# Substitutions in a minibinder against a Rhizobium response regulator

The target is a Rhizobium response regulator with CheY-like receiver, AAA-type ATPase and DNA-binding domains.

Target sequence, possibly a single domain: MGKLDRNAITILIVDDELSVRMALRAELEDAAMTVIEARNATEALRELEANMNIEAVLSDIRMPGGFDGVALARLVERRWPFVRILLTSGERAVSDRDLPSGTRYIAKPYESRQVVATIRGMVRGYA

Starting binder sequence: SLEEQKRLLKILKDAVEEFEAEVKELKKQGDPKAEVLKKDLESLKNGYEKFKKQVEEAEKKEANQ

Backbone model:
């Protein structure tokens, strides 16, 4: 049996709710992604600094702890420009033209397949 | 660790300074993106100040050990 290509995407998920993170982890791991978790933007920065293999971030725009997902995305654009960011929101509050480079937005509710496909397109270019 | 926290605080501080300079330049150019970036800058500054307080408390705790 040949070894399968281990081109798995490492994704950081950022959400303060444990139940949300557990559901996302299950879906992303089922799609063969490696998942790292953070509860807020500061923890996300710690994981990004510690884990140079993170290729994508999935974050709700609204989260506690100081600054929101759009501000996080702008910081990541400057410090880790190779990292792609997918932001989620229950409200349509952000124009596409106002998002940082390498950042996309997906409205809630969304399907797991939509999130997986979007992340793969952003990281691998399969659009 | 406190060393990691200090590095993260520096990253946040540098980002705030960079965005402040960018907002100033966009305003000089009359670019409406200045207002969008200013909102994100305010969010980032709030996070910076909260994290700075956390690091200061950690420094005090370590100094007392």
């Amino acid at each position: 049996m040949g070894k399968l290509d281990r081109n798995a995407i490492t994704i950081l998920i950022v959400d303060d709710e444990l139940s949300v993170r557990m559901a996302l982890r299950a879906e992303l791991e089922d799609a063969a992604m490696t998942v790292i978790e953070a509860r807020n933007a500061t923890e996300a920065l710690r994981e990004l600094e510690a884990n140079m293999n993170i290729e994508a971030v999935l974050s709700d725009i609204r989260m506690p702890g100081g600054f929101d997902g759009v501000a996080l995305a702008r910081l990541v654009e400057r410090r880790w420009p190779f990292v792609r960011i997918l932001l989620t929101s229950g409200e349509r509050a952000v124009s596409d033209r106002d998002l940082p480079s390498g950042t996309r937005y997906i409205a809630k509710p969304y399907e797991s397949r939509q999130v997986v496909a979007t992340i793969r397109g952003m990281v691998r270019g399969y659009a | 660790s406190l060393e990691e926290q200090k590095r993260l605080l520096k990253i946040l501080k540098d980002a705030v300074e960079e965005f402040e300079a960018e907002v100033k330049e966009l305003k000089k150019q009359g670019d409406p993106k200045a207002e969008v970036l200013k909102k994100d800058l305010e969010s980032l500054k709030n996070g910076y100040e909260k994290f700075k307080k956390q690091v200061e408390e950690a420094e005090k705790k370590e100094a007392n050990q």

All structures and binding outcomes here are computed predictions, not measurements.

## Mutant 1: G47->P

Binder G47, in helix 2, only grazes target loop residues G66 and F67. G47->P makes predicted binding far weaker, so the starting design remains the baseline, the best design so far.

The mutant cannot be placed reliably on the target. Proline lacks the backbone NH that a helix uses for hydrogen bonding, so it probably distorts helix 2, and its ring may also crowd the loop.

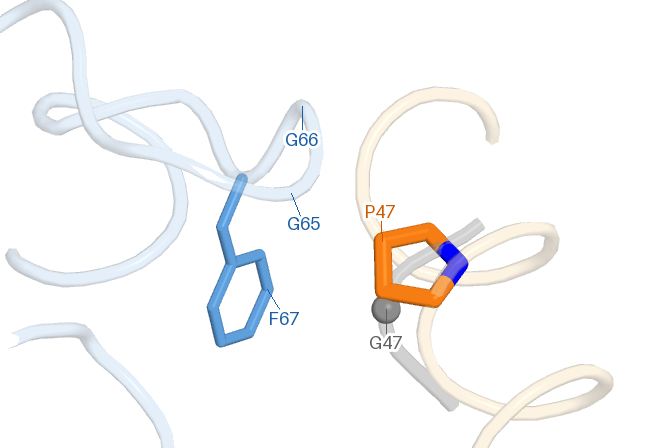
G47->P beside target G65, G66 and F67, with the old side chain gray, the new one orange and target residues blue. Each close-up shows one of several predicted models, with close polar atoms joined by dashes; the description keeps to bonds found in a majority of the models.

## Mutant 2: L12->I

Binder L12, in helix 1, rests against target L45 and F67. The predicted effect of L12->I is improved engagement, and this mutant becomes the baseline.

I12 keeps only target L45, while binder A15 gains target L75 and binder N46 settles against target G66. Isoleucine is just as large and hydrophobic but branches nearer the backbone, which may let its neighbors seat better.

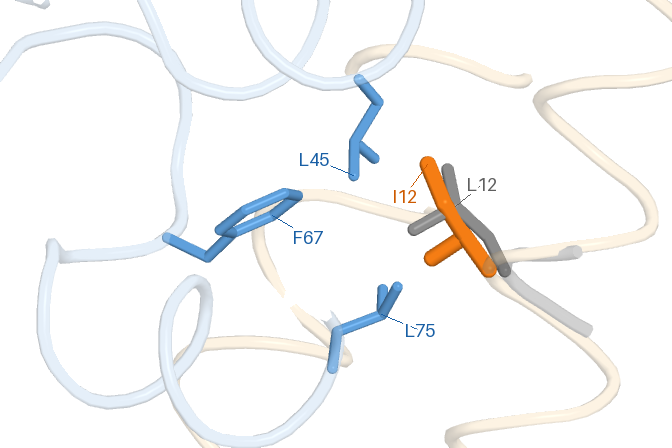
L12->I with target L45, F67 and L75.

## Mutant 3: L8->I, A15->G, K50->E

In helix 1, binder L8 contacts target L45 and R46, and A15 contacts target L75. Binder K50, in helix 2, brushes target G65 and G66. If all three substitutions are introduced, the prediction is improvement, and they join the baseline.

I8 adds target E49, G15 nearly loses target L75, and binder I12 regains target F67. E50 lies against target G65 and hydrogen-bonds to the G66 backbone, although binder S43 and N46 lose packing along that loop. No single substitution can take the credit.

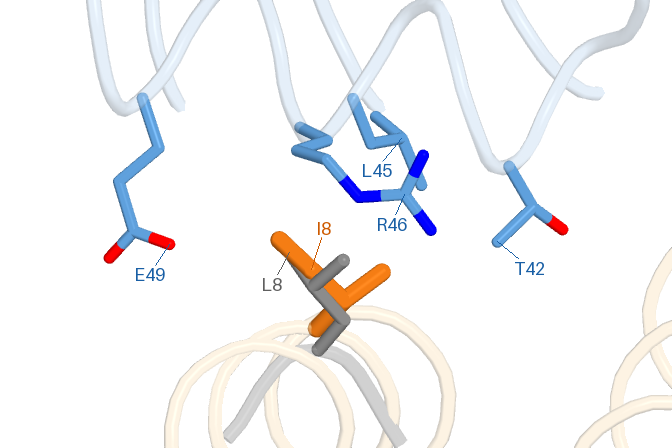
L8->I with target T42, L45, R46 and E49.

## Mutant 4: E50->V

E50->V removes the side chain that meets target G65 and bonds to the G66 backbone. Of the two, baseline and mutant, neither is predicted to bind better, so E50 stays.

V50 only skims target G65, while binder N46 recovers contact with target G66. The hydrogen bond appears dispensable, perhaps because water can satisfy the same groups.

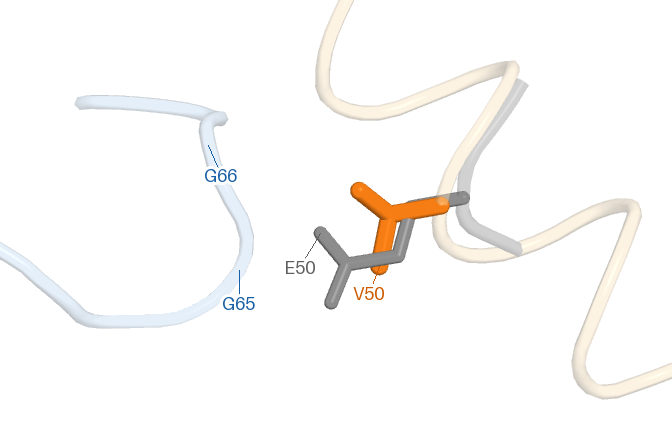
E50->V with target G65 and G66.

## Mutant 5: F19->S

Binder F19, in helix 1, lies against target helix residues R74 and R78. F19->S makes modelled binding much weaker and is dropped.

S19 hydrogen-bonds to target R78, but the packing is gone. Arginine offers an aromatic ring both a hydrocarbon stem and a flat, positive head, and one small hydroxyl probably cannot replace so broad a contact.

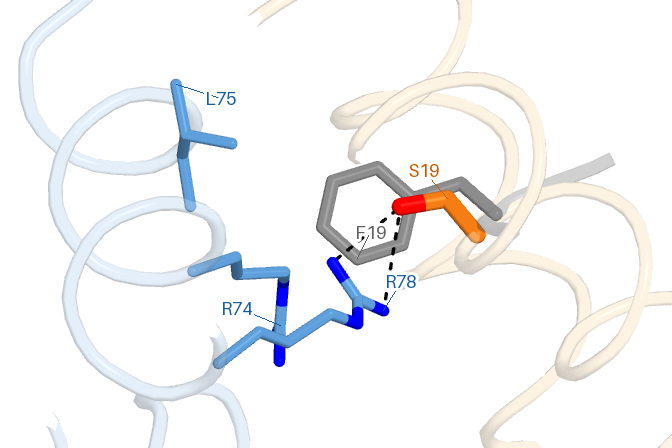
F19->S with target R74, L75 and R78.

## Mutant 6: I11->L, L37->Y, E50->I

Binder I11, in helix 1, touches target R79. In helix 2, L37 touches target R74 and E50 meets target G65 and G66. With these substitutions, the computed verdict is severe impairment, and the baseline stands.

L11 shifts to target L45, L75 and W80, and binder I8 loses target E49. Y37 keeps its partner, while I50 forfeits the hydrogen bond. Since valine is tolerated at 50, positions 11 and 37 are the likelier causes.

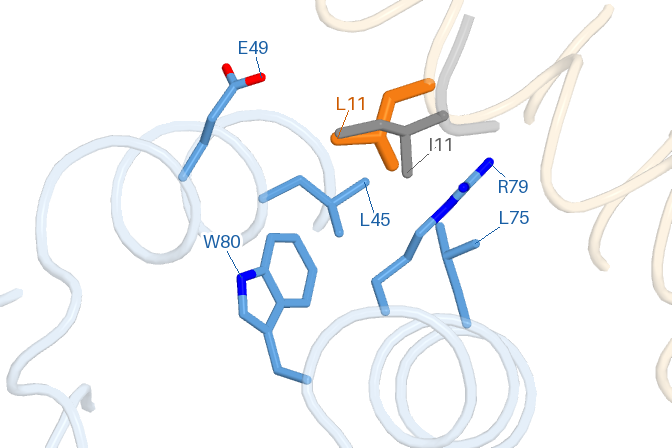
I11->L with target L45, E49, L75, R79 and W80.

## Mutant 7: E18->D, F19->L, E22->Y

Binder E18 and E22, in helix 1, form salt bridges with target R78, while F19 covers target R74 and R78. Between baseline and mutant, the better predicted binder is the baseline, by a wide margin.

D18 keeps its bridge, but L19 and Y22 make no lasting contact, and binder R7 and I8 lose interactions with target E49. Losing the ring at 19 may again be costly, though the missing salt bridges could matter too.

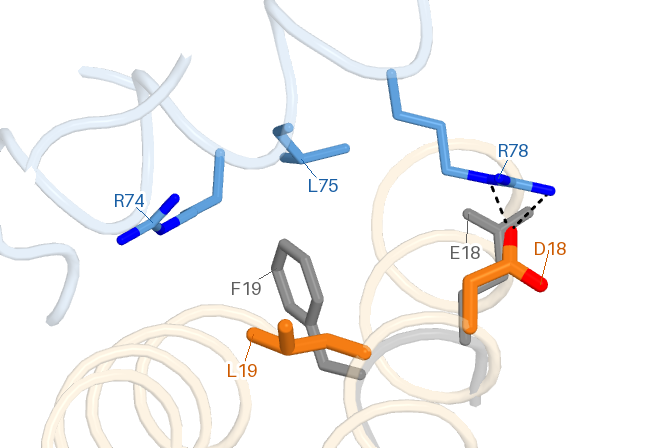
F19->L and E18->D with target R74, L75 and R78.

## Mutant 8: G15->P, L37->F

Binder G15 grazes target L75, and L37 leans on target R74. Together, G15->P and L37->F sharply reduce predicted engagement, and neither is kept.

P15 presses against target L75 and R78, while F37 only skims target R74 and D98. Binder F19 loses target R78, and binder D40 loses packing against target R74. A mid-helix proline plausibly bends helix 1, although its effect is not isolated.

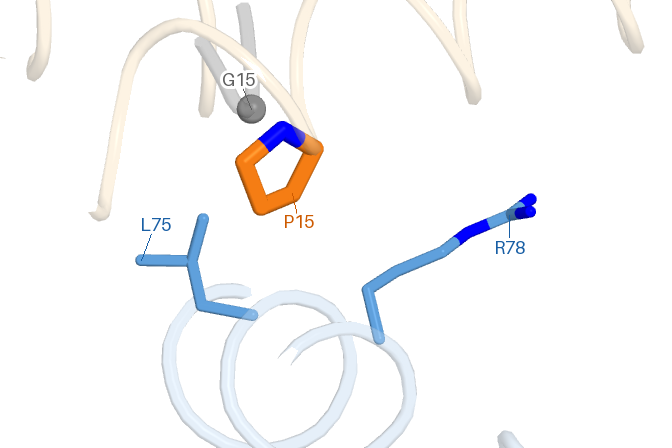
G15->P with target L75 and R78.

## Mutant 9: L37->Q

Here binder L37, which sits against target R74, changes alone. If L37->Q is introduced, binding is expected to suffer, so leucine stays.

Q37 hardly contacts the arginine. A polar amide is probably a poorer match than leucine for the nonpolar stem of that side chain.

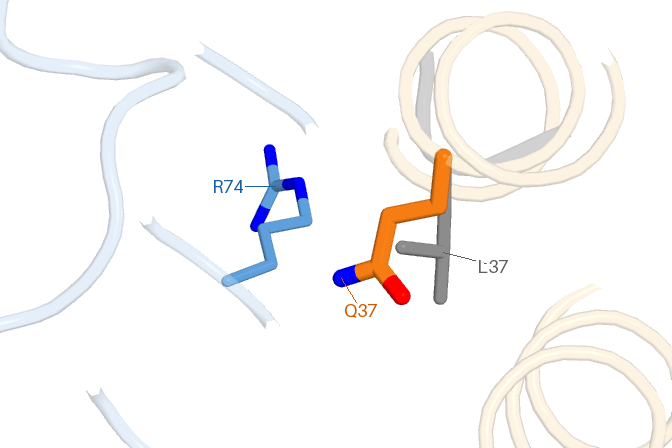
L37->Q with target R74.

## Mutant 10: I11->R, E50->Q

Binder I11 contacts target R79, and E50 contacts target G65 and G66. Of the baseline and this double mutant, the baseline is predicted to bind far better.

No dependable bound arrangement emerges, so there are no new contacts to inspect. Repulsion between R11 and target R79 is a reasonable suspicion, especially as position 50 tolerates valine.

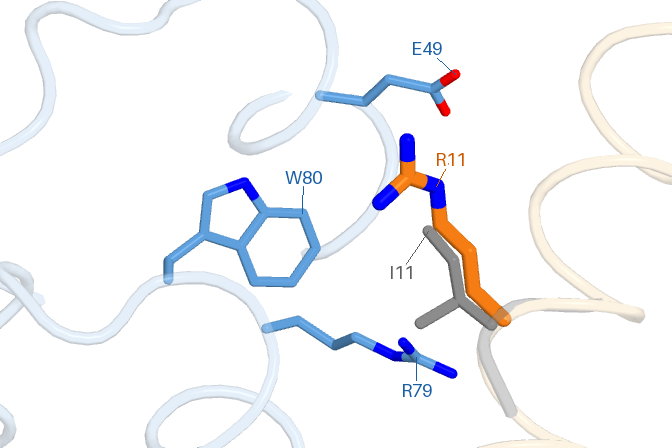
I11->R with target E49, R79 and W80.

## Mutant 11: V36->E

Binder V36, in helix 2, touches target loop residue D98. V36->E leaves predicted binding about the same and is not carried forward.

E36 gains a salt bridge and a backbone hydrogen bond with target R97, but sits near the negative charge of target D98. Attraction and repulsion may roughly cancel.

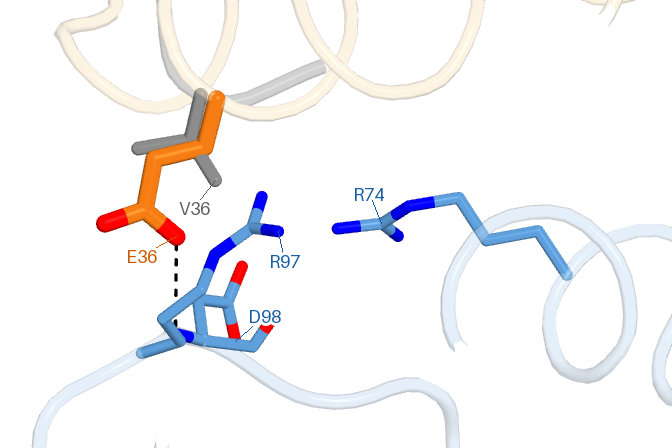
V36->E with target R74, R97 and D98.

## Mutant 12: I12->K, G47->M

Binder I12 nestles against target L45 and F67, and G47 lightly meets target G66 and F67. The modelled effect of the pair is greatly reduced engagement, so both are discarded.

The mutant's placement is too uncertain to interpret. Lysine would bring a charge into a hydrophobic patch, and methionine may not fit where glycine faces the loop. Either could be enough.

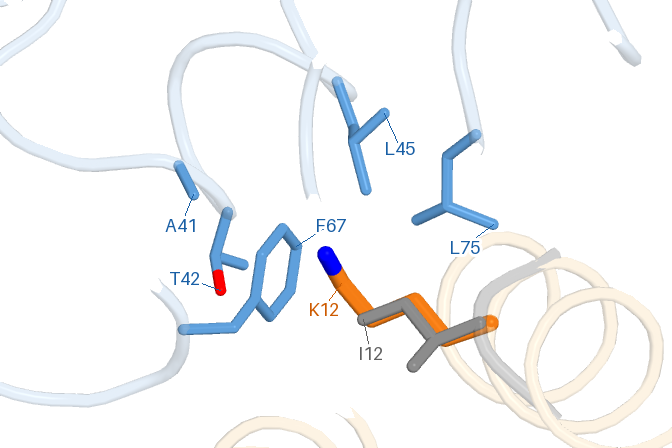
I12->K, laid onto the earlier design's pose, with target A41, T42, L45, F67 and L75.

## Mutant 13: E18->Q, D40->Q, S43->F

Binder E18 pairs with target R78. In helix 2, D40 forms a salt bridge with target R74 while lying near target D68, whose backbone hydrogen-bonds to binder S43. If all three change, the prediction is impairment, and the baseline holds.

Q18 and Q40 trade salt bridges for hydrogen bonds to the same arginines, and Q40 also reaches target V70 and D98. F43 contacts target F67 and D68 without the hydrogen bond. The new contacts may not repay the lost charge pairing, but binder I8, F19 and E50 also lose packing.

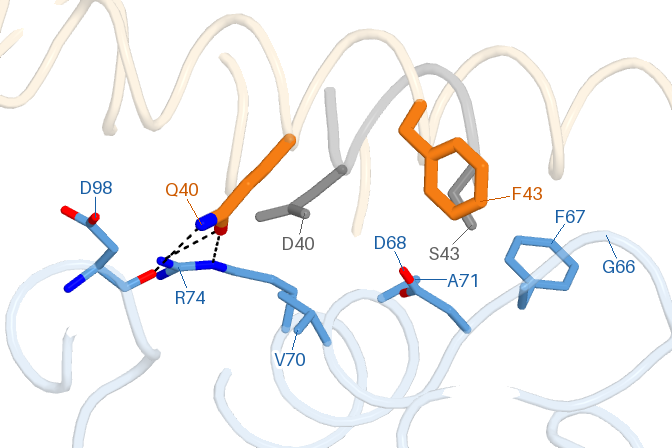
D40->Q and S43->F with target F67, D68, V70, R74 and D98.

## Mutant 14: E22->D, L44->M, E50->F

Binder E22 pairs with target R78, L44 in helix 2 contacts target F67, and E50 meets target G65 and G66. Set against this mutant, the baseline is by far the better predicted binder.

D22 keeps the salt bridge, and F50 retains only target G65. M44 leaves target F67 for A71, R74 and L75. Giving up that hydrophobic contact is a plausible cause, but the three effects cannot be separated.

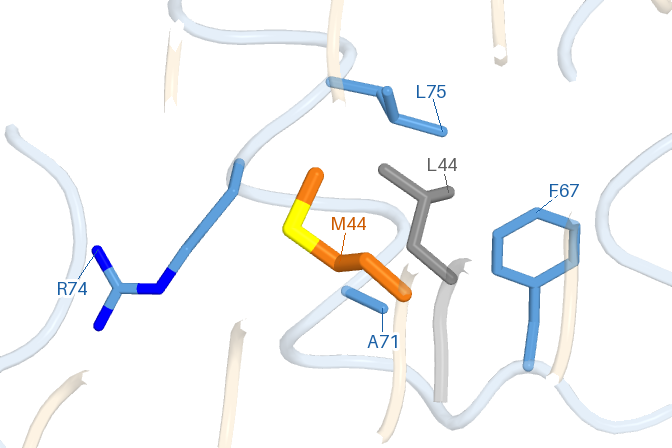
L44->M with target F67, A71, R74 and L75.

## Mutant 15: F19->W, N46->H

Binder F19 lies on target R74 and R78, while binder N46, in helix 2, has no persistent partner. F19->W with N46->H makes predicted binding stronger, and both enter the baseline.

W19 spreads across target A71, R74 and L75, H46 just brushes target G66, and binder E18 loses its bridge to target R78. The larger ring's reach onto nonpolar surface is the likelier explanation, though neither substitution is tested alone.

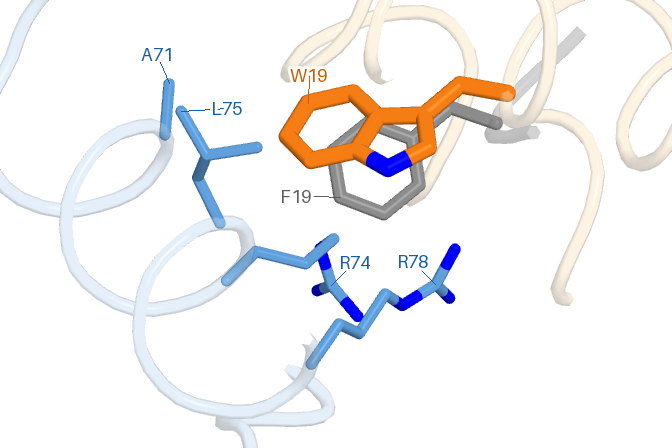
F19->W with target A71, R74, L75 and R78.

## Mutant 16: V36->H

Binder V36 still rests on target D98. With V36->H, computed engagement is comparable to the baseline, so valine stays.

H36 contacts target R97 and D98 and hydrogen-bonds to the latter. As with glutamate here, added contacts bring no clear gain, suggesting a tolerant position.

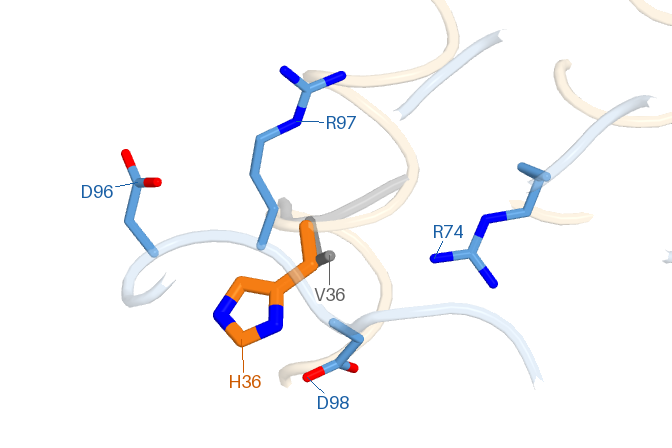
V36->H with target R74, D96, R97 and D98.

## What the target wants from a binder

The best design overall is mutant 15, predicted to bind far better than the start, with a confidently modelled interface. It carries L8->I, L12->I, A15->G, F19->W, N46->H and K50->E.

Final binder sequence: SLEEQKRILKIIKDGVEEWEAEVKELKKQGDPKAEVLKKDLESLKHGYEEFKKQVEEAEKKEANQ

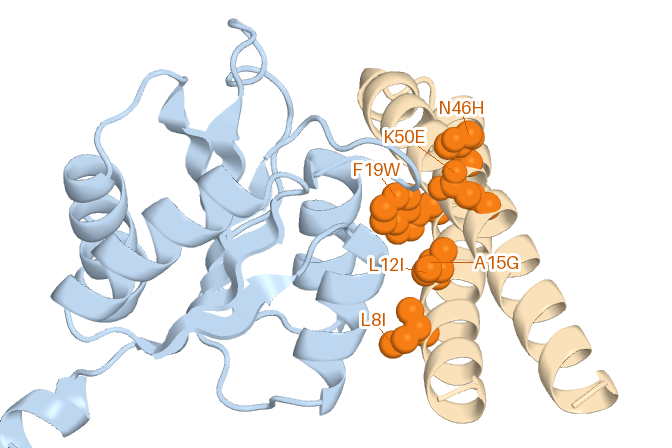
The final complex, with the target pale blue, the binder pale orange and side chains that differ from the start as orange spheres.

The predictions favor aliphatic side chains along both binder helices: isoleucines at 8 and 12 around target L45, isoleucine at 11 against target R79, and leucines at 37 and 44 against target R74 and F67, respectively. At 19 they favor a large aromatic ring over target R74. Single substitutions give the firmest support for positions 12, 19 and 37.

Around this core, the favored design pairs binder E22 and D40 with target R78 and R74, and binder E4 and R7 with target R46 and E49. Binder S43 hydrogen-bonds to the target D68 backbone. None of these is tested alone. Positions 36 and 50 tolerate the single substitutions tried.

The predictions argue against proline within the helices, loss of the ring at 19 and a polar replacement at 37. Less directly, they disfavor positive charge at 11 or 12 and bulk at 47.